# Varying an antibody Fv against a bacterial winged helix-turn-helix protein

The target is a bacterial protein containing a winged helix-turn-helix domain, and the sequence may cover only one domain of it. The site spans part of a helix and the neighbouring strands and loops, mixing charged and hydrophobic side chains.

Target: MGDSISGRITYKALTLDLEGYKVHVSDQIVDLTQREFELLKILLQNQGRVLSRQTLLNRVWSYDFYGDERIVDTHIKNLRKKLGLDYVETIRGVGYRIDYEIEK

Starting Fv: VH: QVQLQQSGAELMNPGASVKISCKSTGYSITNSYMEWVKQRPGHGLEWMGEIIVLYRKVNHNEKFKGKAIFTADASSNTAYMELSSLTSEDSAVYYCARPRTLRESYILYWGQGTLVTVSA VL: DVLMTQTPLSLPVSLGDQASISCRSSQTLDAGPGDTEVEWYLQKPGQSPKLLIYKVSNRASGVPDRVSGSGSGTDFTLKISRVEAEDLGVYYCFQSEHIPLTFGGGTKLEIK

Predicted complex (target, then binder):
Amino acid sequence: MGDSISGRITYKALTLDLEGYKVHVSDQIVDLTQREFELLKILLQNQGRVLSRQTLLNRVWSYDFYGDERIVDTHIKNLRKKLGLDYVETIRGVGYRIDYEIEK
Amino acid sequence: QVQLQQSGAELMNPGASVKISCKSTGYSITNSYMEWVKQRPGHGLEWMGEIIVLYRKVNHNEKFKGKAIFTADASSNTAYMELSSLTSEDSAVYYCARPRTLRESYILYWGQGTLVTVSA
Amino acid sequence: DVLMTQTPLSLPVSLGDQASISCRSSQTLDAGPGDTEVEWYLQKPGQSPKLLIYKVSNRASGVPDRVSGSGSGTDFTLKISRVEAEDLGVYYCFQSEHIPLTFGGGTKLEIK
Repeated sequence: MGDSISGRITYKALTLDLEGYKVHVSDQIVDLTQREFELLKILLQNQGRVLSRQTLLNRVWSYDFYGDERIVDTHIKNLRKKLGLDYVETIRGVGYRIDYEIEK
Repeated sequence: QVQLQQSGAELMNPGASVKISCKSTGYSITNSYMEWVKQRPGHGLEWMGEIIVLYRKVNHNEKFKGKAIFTADASSNTAYMELSSLTSEDSAVYYCARPRTLRESYILYWGQGTLVTVSA
Repeated sequence: DVLMTQTPLSLPVSLGDQASISCRSSQTLDAGPGDTEVEWYLQKPGQSPKLLIYKVSNRASGVPDRVSGSGSGTDFTLKISRVEAEDLGVYYCFQSEHIPLTFGGGTKLEIK
């Protein structure tokens, strides 16, 4: 359950503008590809859930993709590199997760 | 402060099975990996596999698939490894080990080890 | 499988010497910036392994500054600037990016 008010998602240092396709890390714009943006968005919209590589592939690459689901891994690596953050967690053998925000 | 306490040494006959327990105190095992590591004298450390308790997922080293079974009981905060069809090759110290949570992949806490000796 | 090749297998030193241990992976380890999962452990005789370095270069709690890790890609190094008696034992590198997780073969740091 993402908290998207006015087409915006906030999570710790991240701010996503869903309408403008813009991402800020602590007020700095980060230039993501469309695939990277969509991966980040779906992970944030599903906080606390682990999304399998196949789920991510289906949701972000849609149905025309007939390739190795490991392309998801490559894009997650690039996304982490661009963000400089450790919010996207790998759960070995299961998939990827952004966990619930830690409260006080 | 996580402490991992393993069951005691076992002297086993060939062909038998043995079940090693690993009780975690401190953080719950549910939100963590539990790793199992074999160490034969003079052979170094060898990763056998892991269980992710929250998702009931086991990841095996293929070498130990069919030899080792990993289970856990969240209510007692205890993980288990069962070794079957024991041979002299299974004589080793077995460690349970874990990171703090699923957030980290690196092992931080180690049990004291359980010596299994399979008589010739 | 990612093979972790450790050299040397035995490293005799005098106290106060610098020690350097190499670990080479059979494929690139690069989960992202600051996310390369290469660890170093020390096992003293009769004891369980103890974490020294995580994610290539981060010291675990209680590990002195004289112990450092570095590397990227396929080449990783552990250095001890001034060996003390408490540093003696067997060092293992480890990768946790790819299943199966794999240890290096170990390096015994011992007194000449």

Numbering runs sequentially along each chain. Nothing here is measured in a lab: structures and outcomes alike are computed predictions. Each variant is compared with its parent, the best design up to that point.

## Heavy-chain I52G

I52G, in CDR-H2, comes out far behind in the prediction. The parent's isoleucine only grazes target Ile91, Arg92 and Val94, yet with glycine the model cannot place the Fv reliably. The side chain may support the shape of its loop, which glycine would loosen.

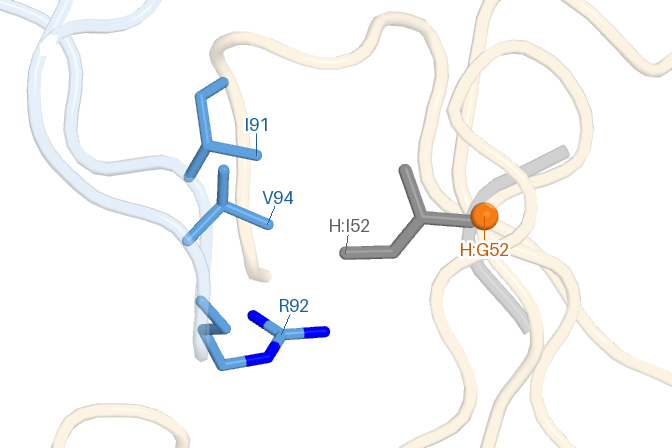
Heavy-chain I52G laid onto the parent's pose near target Ile91, Arg92 and Val94, with the old side chain gray, the new residue orange and the target blue. These views use one predicted model apiece and draw its polar contacts as dashes; the text follows the consensus of the predictions, so the two can differ.

## Heavy-chain Y33K

Y33K, in CDR-H1, also falls far behind. Tyr33 lies against target Arg92 and hydrogen-bonds to the backbone of target Thr90 and Arg92. Lysine gives no dependable pose, probably because it removes the ring, and its positive charge may also sit poorly beside the arginine.

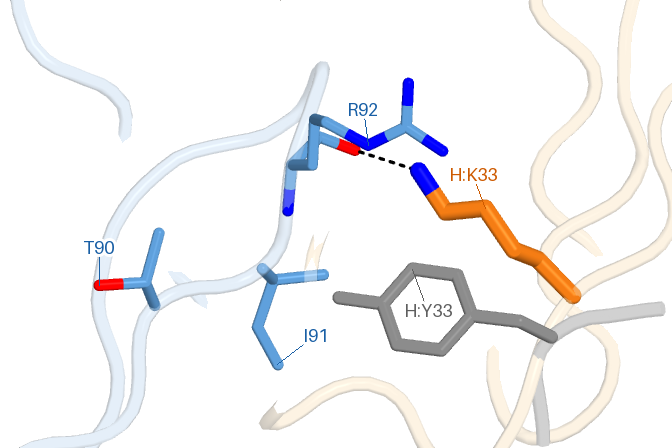
Heavy-chain Y33K with target Thr90, Ile91 and Arg92.

## Heavy-chain Y33N

With Y33N, the prediction is far behind the parent, and the binding mode is uncertain. Asparagine is neutral and can hydrogen-bond, but it likely lacks the reach and broad face that tyrosine presents to target Arg92.

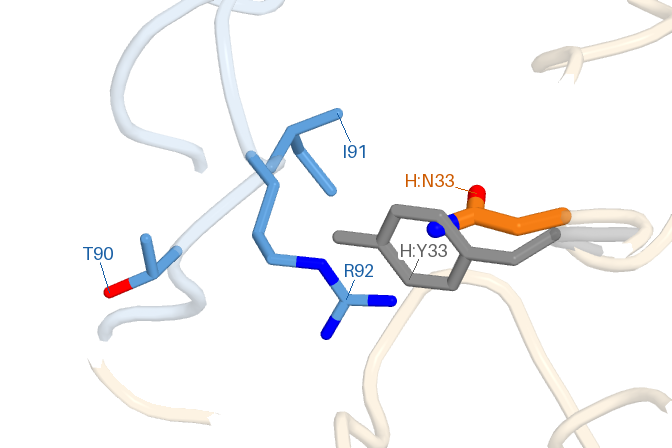
Heavy-chain Y33N laid onto the parent's pose beside target Thr90, Ile91 and Arg92.

## Heavy-chain Y33S

Y33S comes out far behind as well, without a convincing pose. Serine keeps a hydroxyl, but presumably holds it too far from the target backbone and leaves the ring's space empty.

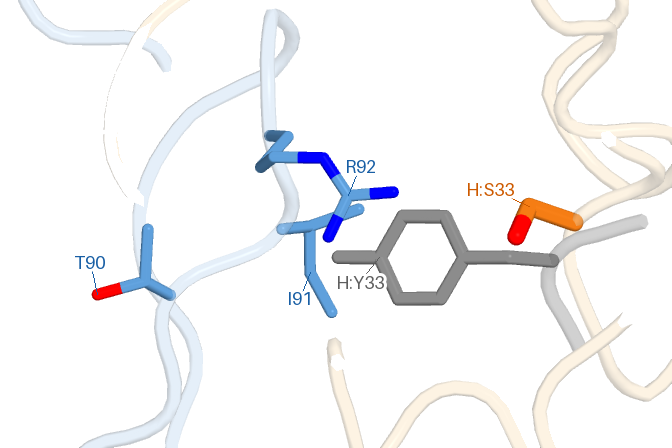
Heavy-chain Y33S with target Thr90, Ile91 and Arg92.

## Heavy-chain L108A

L108A, in CDR-H3, comes out about level with the parent. Neither leucine nor alanine touches the target consistently, so trimming the side chain appears to cost little. The parent stays.

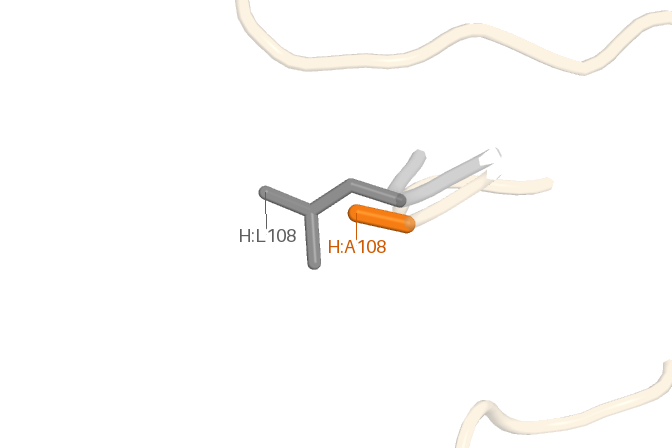
Heavy-chain L108A, with no target residue close enough to draw.

## Light-chain P33G

P33G, in CDR-L1, comes out ahead in the prediction and becomes the new parent. Proline rests against target Lys81, whereas glycine only brushes target Arg80 and Lys81. These lighter contacts do not explain the gain; perhaps a freer backbone lets the loop settle better along the helix.

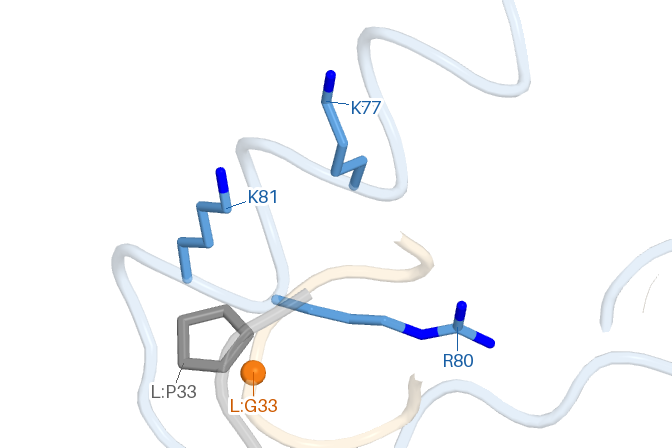
Light-chain P33G with target Lys77, Arg80 and Lys81.

## Light-chain L101F

The prediction puts L101F, in CDR-L3, far behind. Leucine sits against target Arg92, and with phenylalanine the complex has no reliable arrangement. The larger, rigid ring may crowd the space that holds the arginine.

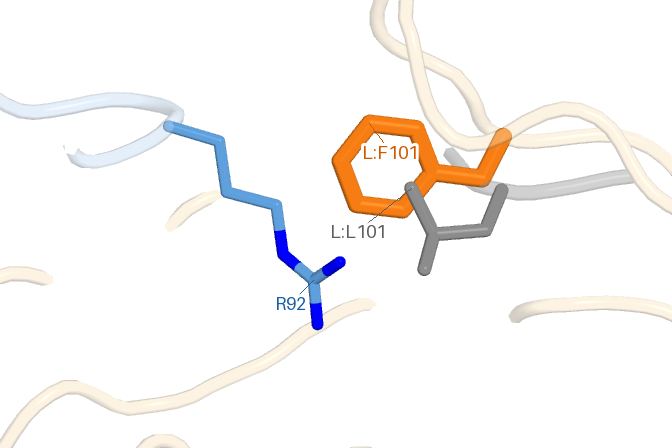
Light-chain L101F with target Arg92.

## Heavy-chain K57T

K57T, in CDR-H2, finishes roughly even with the parent and is not kept. Lysine touches target Gly93 and Val94. Threonine keeps only the Val94 contact, while heavy-chain Tyr55 gains one with the same valine. Neither lysine's length nor its charge seems essential here.

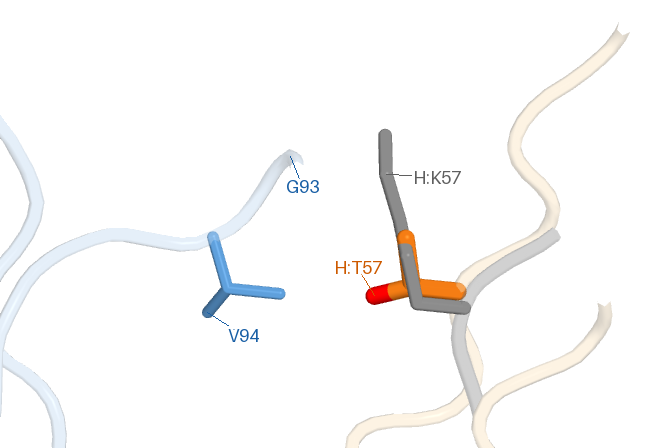
Heavy-chain K57T with target Gly93 and Val94.

## Heavy-chain Y33N with light-chain Gly33

Made on the parent carrying light-chain P33G, heavy-chain Y33N again lands far behind. No trustworthy pose emerges, so the altered light-chain loop evidently cannot make up for tyrosine's packing and backbone hydrogen bonding.

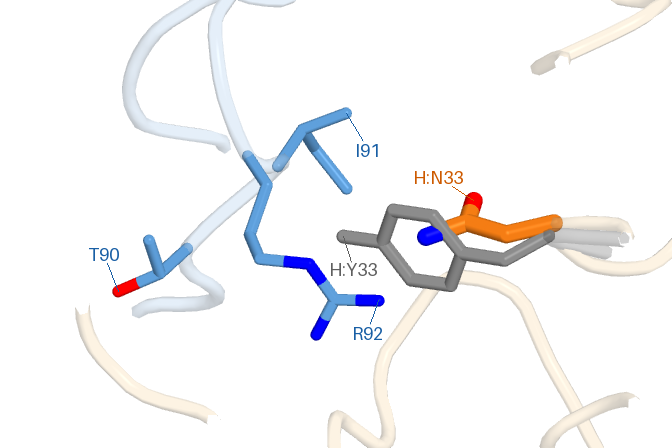
Heavy-chain Y33N laid onto the parent's pose near target Thr90, Ile91 and Arg92.

## Heavy-chain Y33E

Y33E comes out far behind in the prediction. Glutamate could in principle pair with target Arg92, but the model finds no settled placement. Positive, neutral and negative replacements all fare badly, which suggests that the common problem is losing tyrosine's shape.

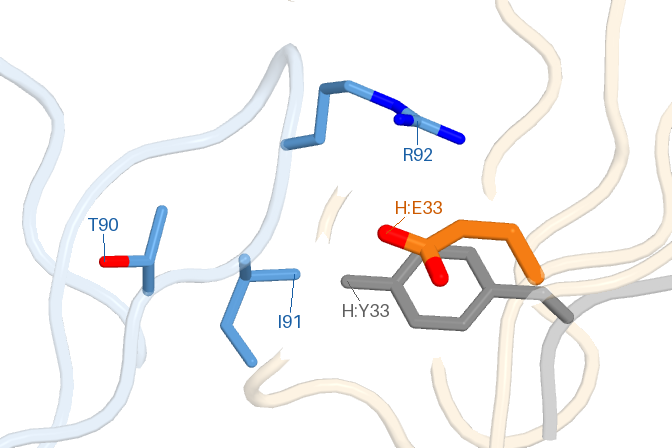
Heavy-chain Y33E with target Thr90, Ile91 and Arg92.

## Heavy-chain Y55D

Y55D, in CDR-H2, drops far behind the parent. Tyrosine covers target Val50 and Ile91 and hydrogen-bonds to target Arg97, while aspartate leaves the pose uncertain. A short, charged side chain is probably a poor cover for this hydrophobic patch, even with an arginine nearby.

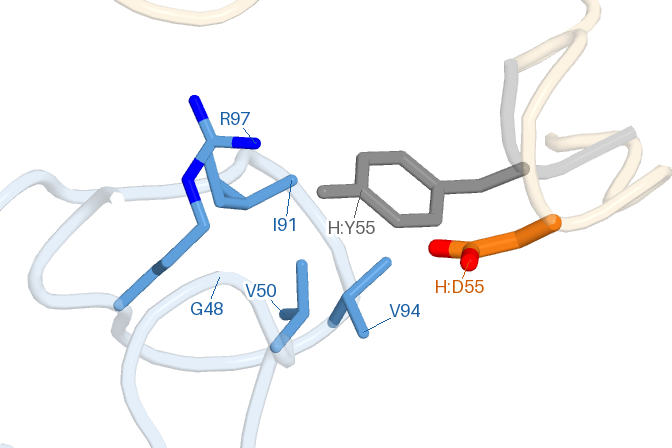
Heavy-chain Y55D with target Gly48, Val50, Ile91, Val94 and Arg97.

## Light-chain D35R

D35R, in CDR-L1, comes out ahead and is carried forward with P33G. Aspartate forms a salt bridge with target Arg80. Arginine instead lies against target Asp86 and pairs with its charge, although this leaves it near the like-charged Arg80.

Elsewhere, light-chain Lys55 gains a salt bridge to target Asp86, heavy-chain Tyr55 adds contact with target Val94, and heavy-chain Arg103 with target Asp99. Together, these gains plausibly outweigh the lost bridge and any repulsion.

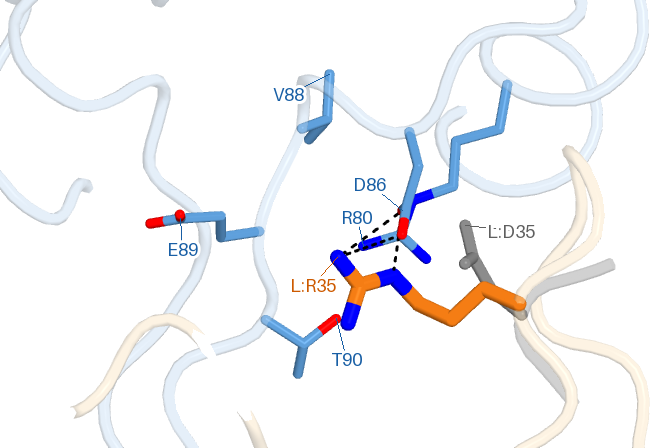
Light-chain D35R with target Arg80, Asp86, Val88, Glu89 and Thr90.

## Heavy-chain R103Y

R103Y, in CDR-H3, comes out behind in the prediction. Arg103, which pairs with target Asp86 and Glu89 in the starting design, has different partners in this parent: it bridges to target Asp99, packs against Asp99 and Ile102, and hydrogen-bonds to the Tyr100 backbone.

Tyrosine lies on target Ile91 and Arg97 instead. Heavy-chain Leu102 gains contact with target Ile91, and light-chain Ser96 loses its backbone hydrogen bond to target Arg92. The ring's packing may be a poor exchange for arginine's polar interactions.

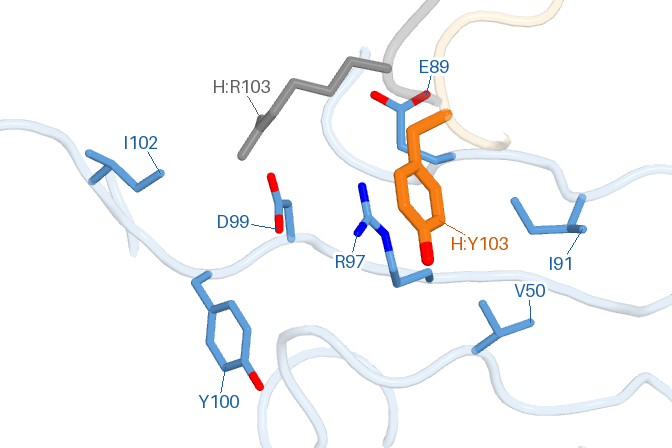
Heavy-chain R103Y with target Val50, Glu89, Ile91, Arg97, Asp99, Tyr100 and Ile102.

## Heavy-chain R103S

R103S is about level in the prediction, so arginine stays. Serine trades arginine's contacts for hydrogen bonds to target Glu89 and Arg97. Heavy-chain Leu102 again gains target Ile91, while heavy-chain Ser105 and light-chain Ser96 both lose backbone hydrogen bonds to target Arg92.

The Asp99 salt bridge therefore looks dispensable. Serine may fare better than tyrosine because it finds new polar partners without adding bulk.

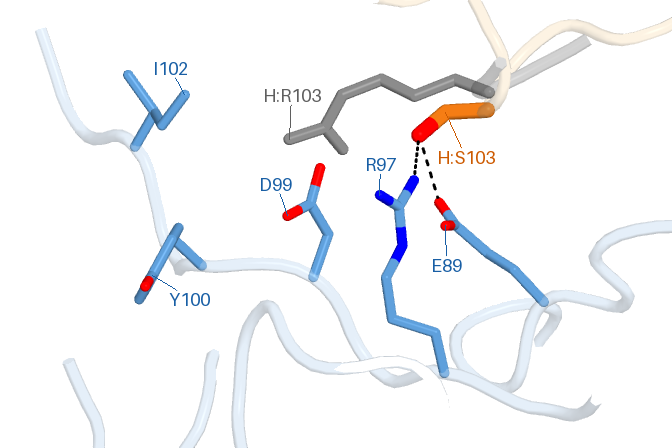
Heavy-chain R103S with target Glu89, Arg97, Asp99, Tyr100 and Ile102.

## Heavy-chain L102W

L102W, in CDR-H3, falls behind the parent. Tryptophan packs against target Ile91 and Arg97, which leucine only skims, but heavy-chain Arg103 loses target Ile102 and heavy-chain Ser105 loses its backbone hydrogen bond to target Arg92. R103S tolerates similar losses, so they are an incomplete explanation; the bulky ring may also strain the loop.

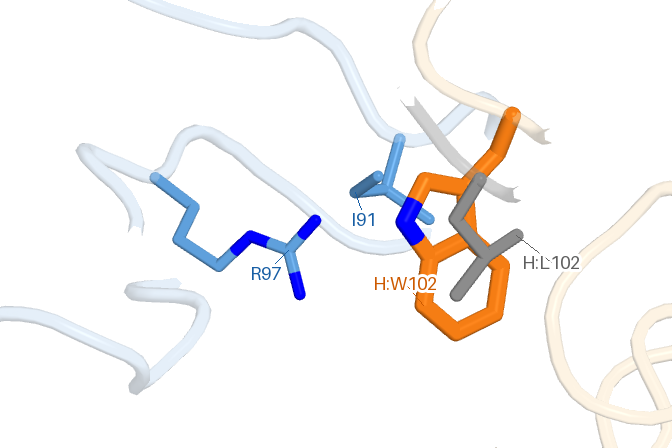
Heavy-chain L102W with target Ile91 and Arg97.

## Heavy-chain S105W

The prediction places S105W, in CDR-H3, far behind. Serine's backbone hydrogen bond to target Arg92 gives way to tryptophan packing on target Thr90 and Arg92. Heavy-chain Lys57 loses contact with target Gly93, and heavy-chain Arg103 its packing on target Asp99 and Ile102. Losses in two loops suggest that the ring pushes the Fv out of position.

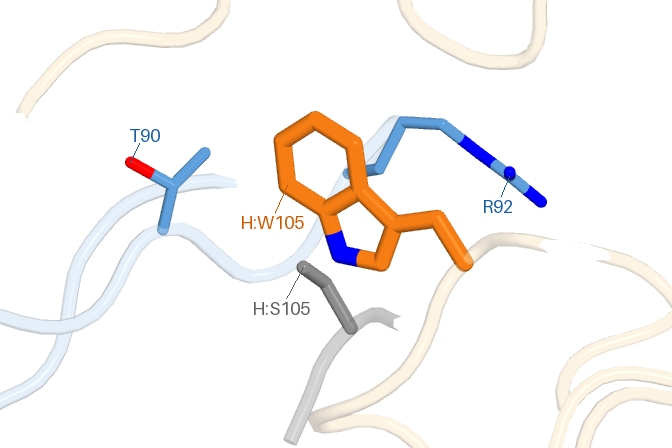
Heavy-chain S105W with target Thr90 and Arg92.

## The best design and what the target wants

The best design carries light-chain P33G and D35R. It comes out far ahead of the start in the prediction, though its modelled interface is only moderately confident.

Final Fv: VH: QVQLQQSGAELMNPGASVKISCKSTGYSITNSYMEWVKQRPGHGLEWMGEIIVLYRKVNHNEKFKGKAIFTADASSNTAYMELSSLTSEDSAVYYCARPRTLRESYILYWGQGTLVTVSA VL: DVLMTQTPLSLPVSLGDQASISCRSSQTLDAGGGRTEVEWYLQKPGQSPKLLIYKVSNRASGVPDRVSGSGSGTDFTLKISRVEAEDLGVYYCFQSEHIPLTFGGGTKLEIK

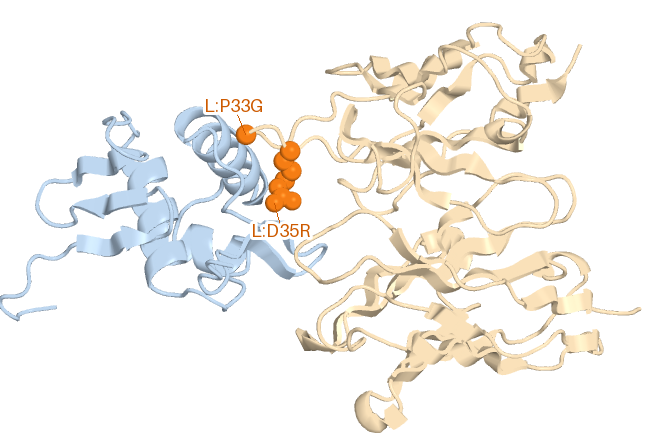
The final complex, with the target pale blue, the binder pale orange and the side chains that differ from the start as orange spheres.

The predictions favor a close-fitting pocket around target Arg92. Heavy-chain Glu35 and Glu50 pair with its charge, heavy-chain Tyr33 and light-chain Ile99 and Leu101 line it, and heavy-chain Tyr33 and Asn59 hydrogen-bond to its backbone. Of these, only Tyr33 and Leu101 are varied, and both are best left alone.

Beside the pocket, they favor heavy-chain Tyr55 over the target's hydrophobic Val50, Ile91 and Val94, with heavy-chain Ile52 retained. In the light chain, they prefer glycine at 33 near the helix and arginine at 35 facing target Asp86. Heavy-chain positions 57, 103 and 108 tolerate threonine, serine and alanine, respectively.

The replacements to avoid are those that remove either heavy-chain tyrosine, strip heavy-chain Ile52 to glycine, or put aromatic rings at heavy-chain 102, 103 or 105 or light-chain 101. In these models, extra bulk does not pay even where it makes new contacts.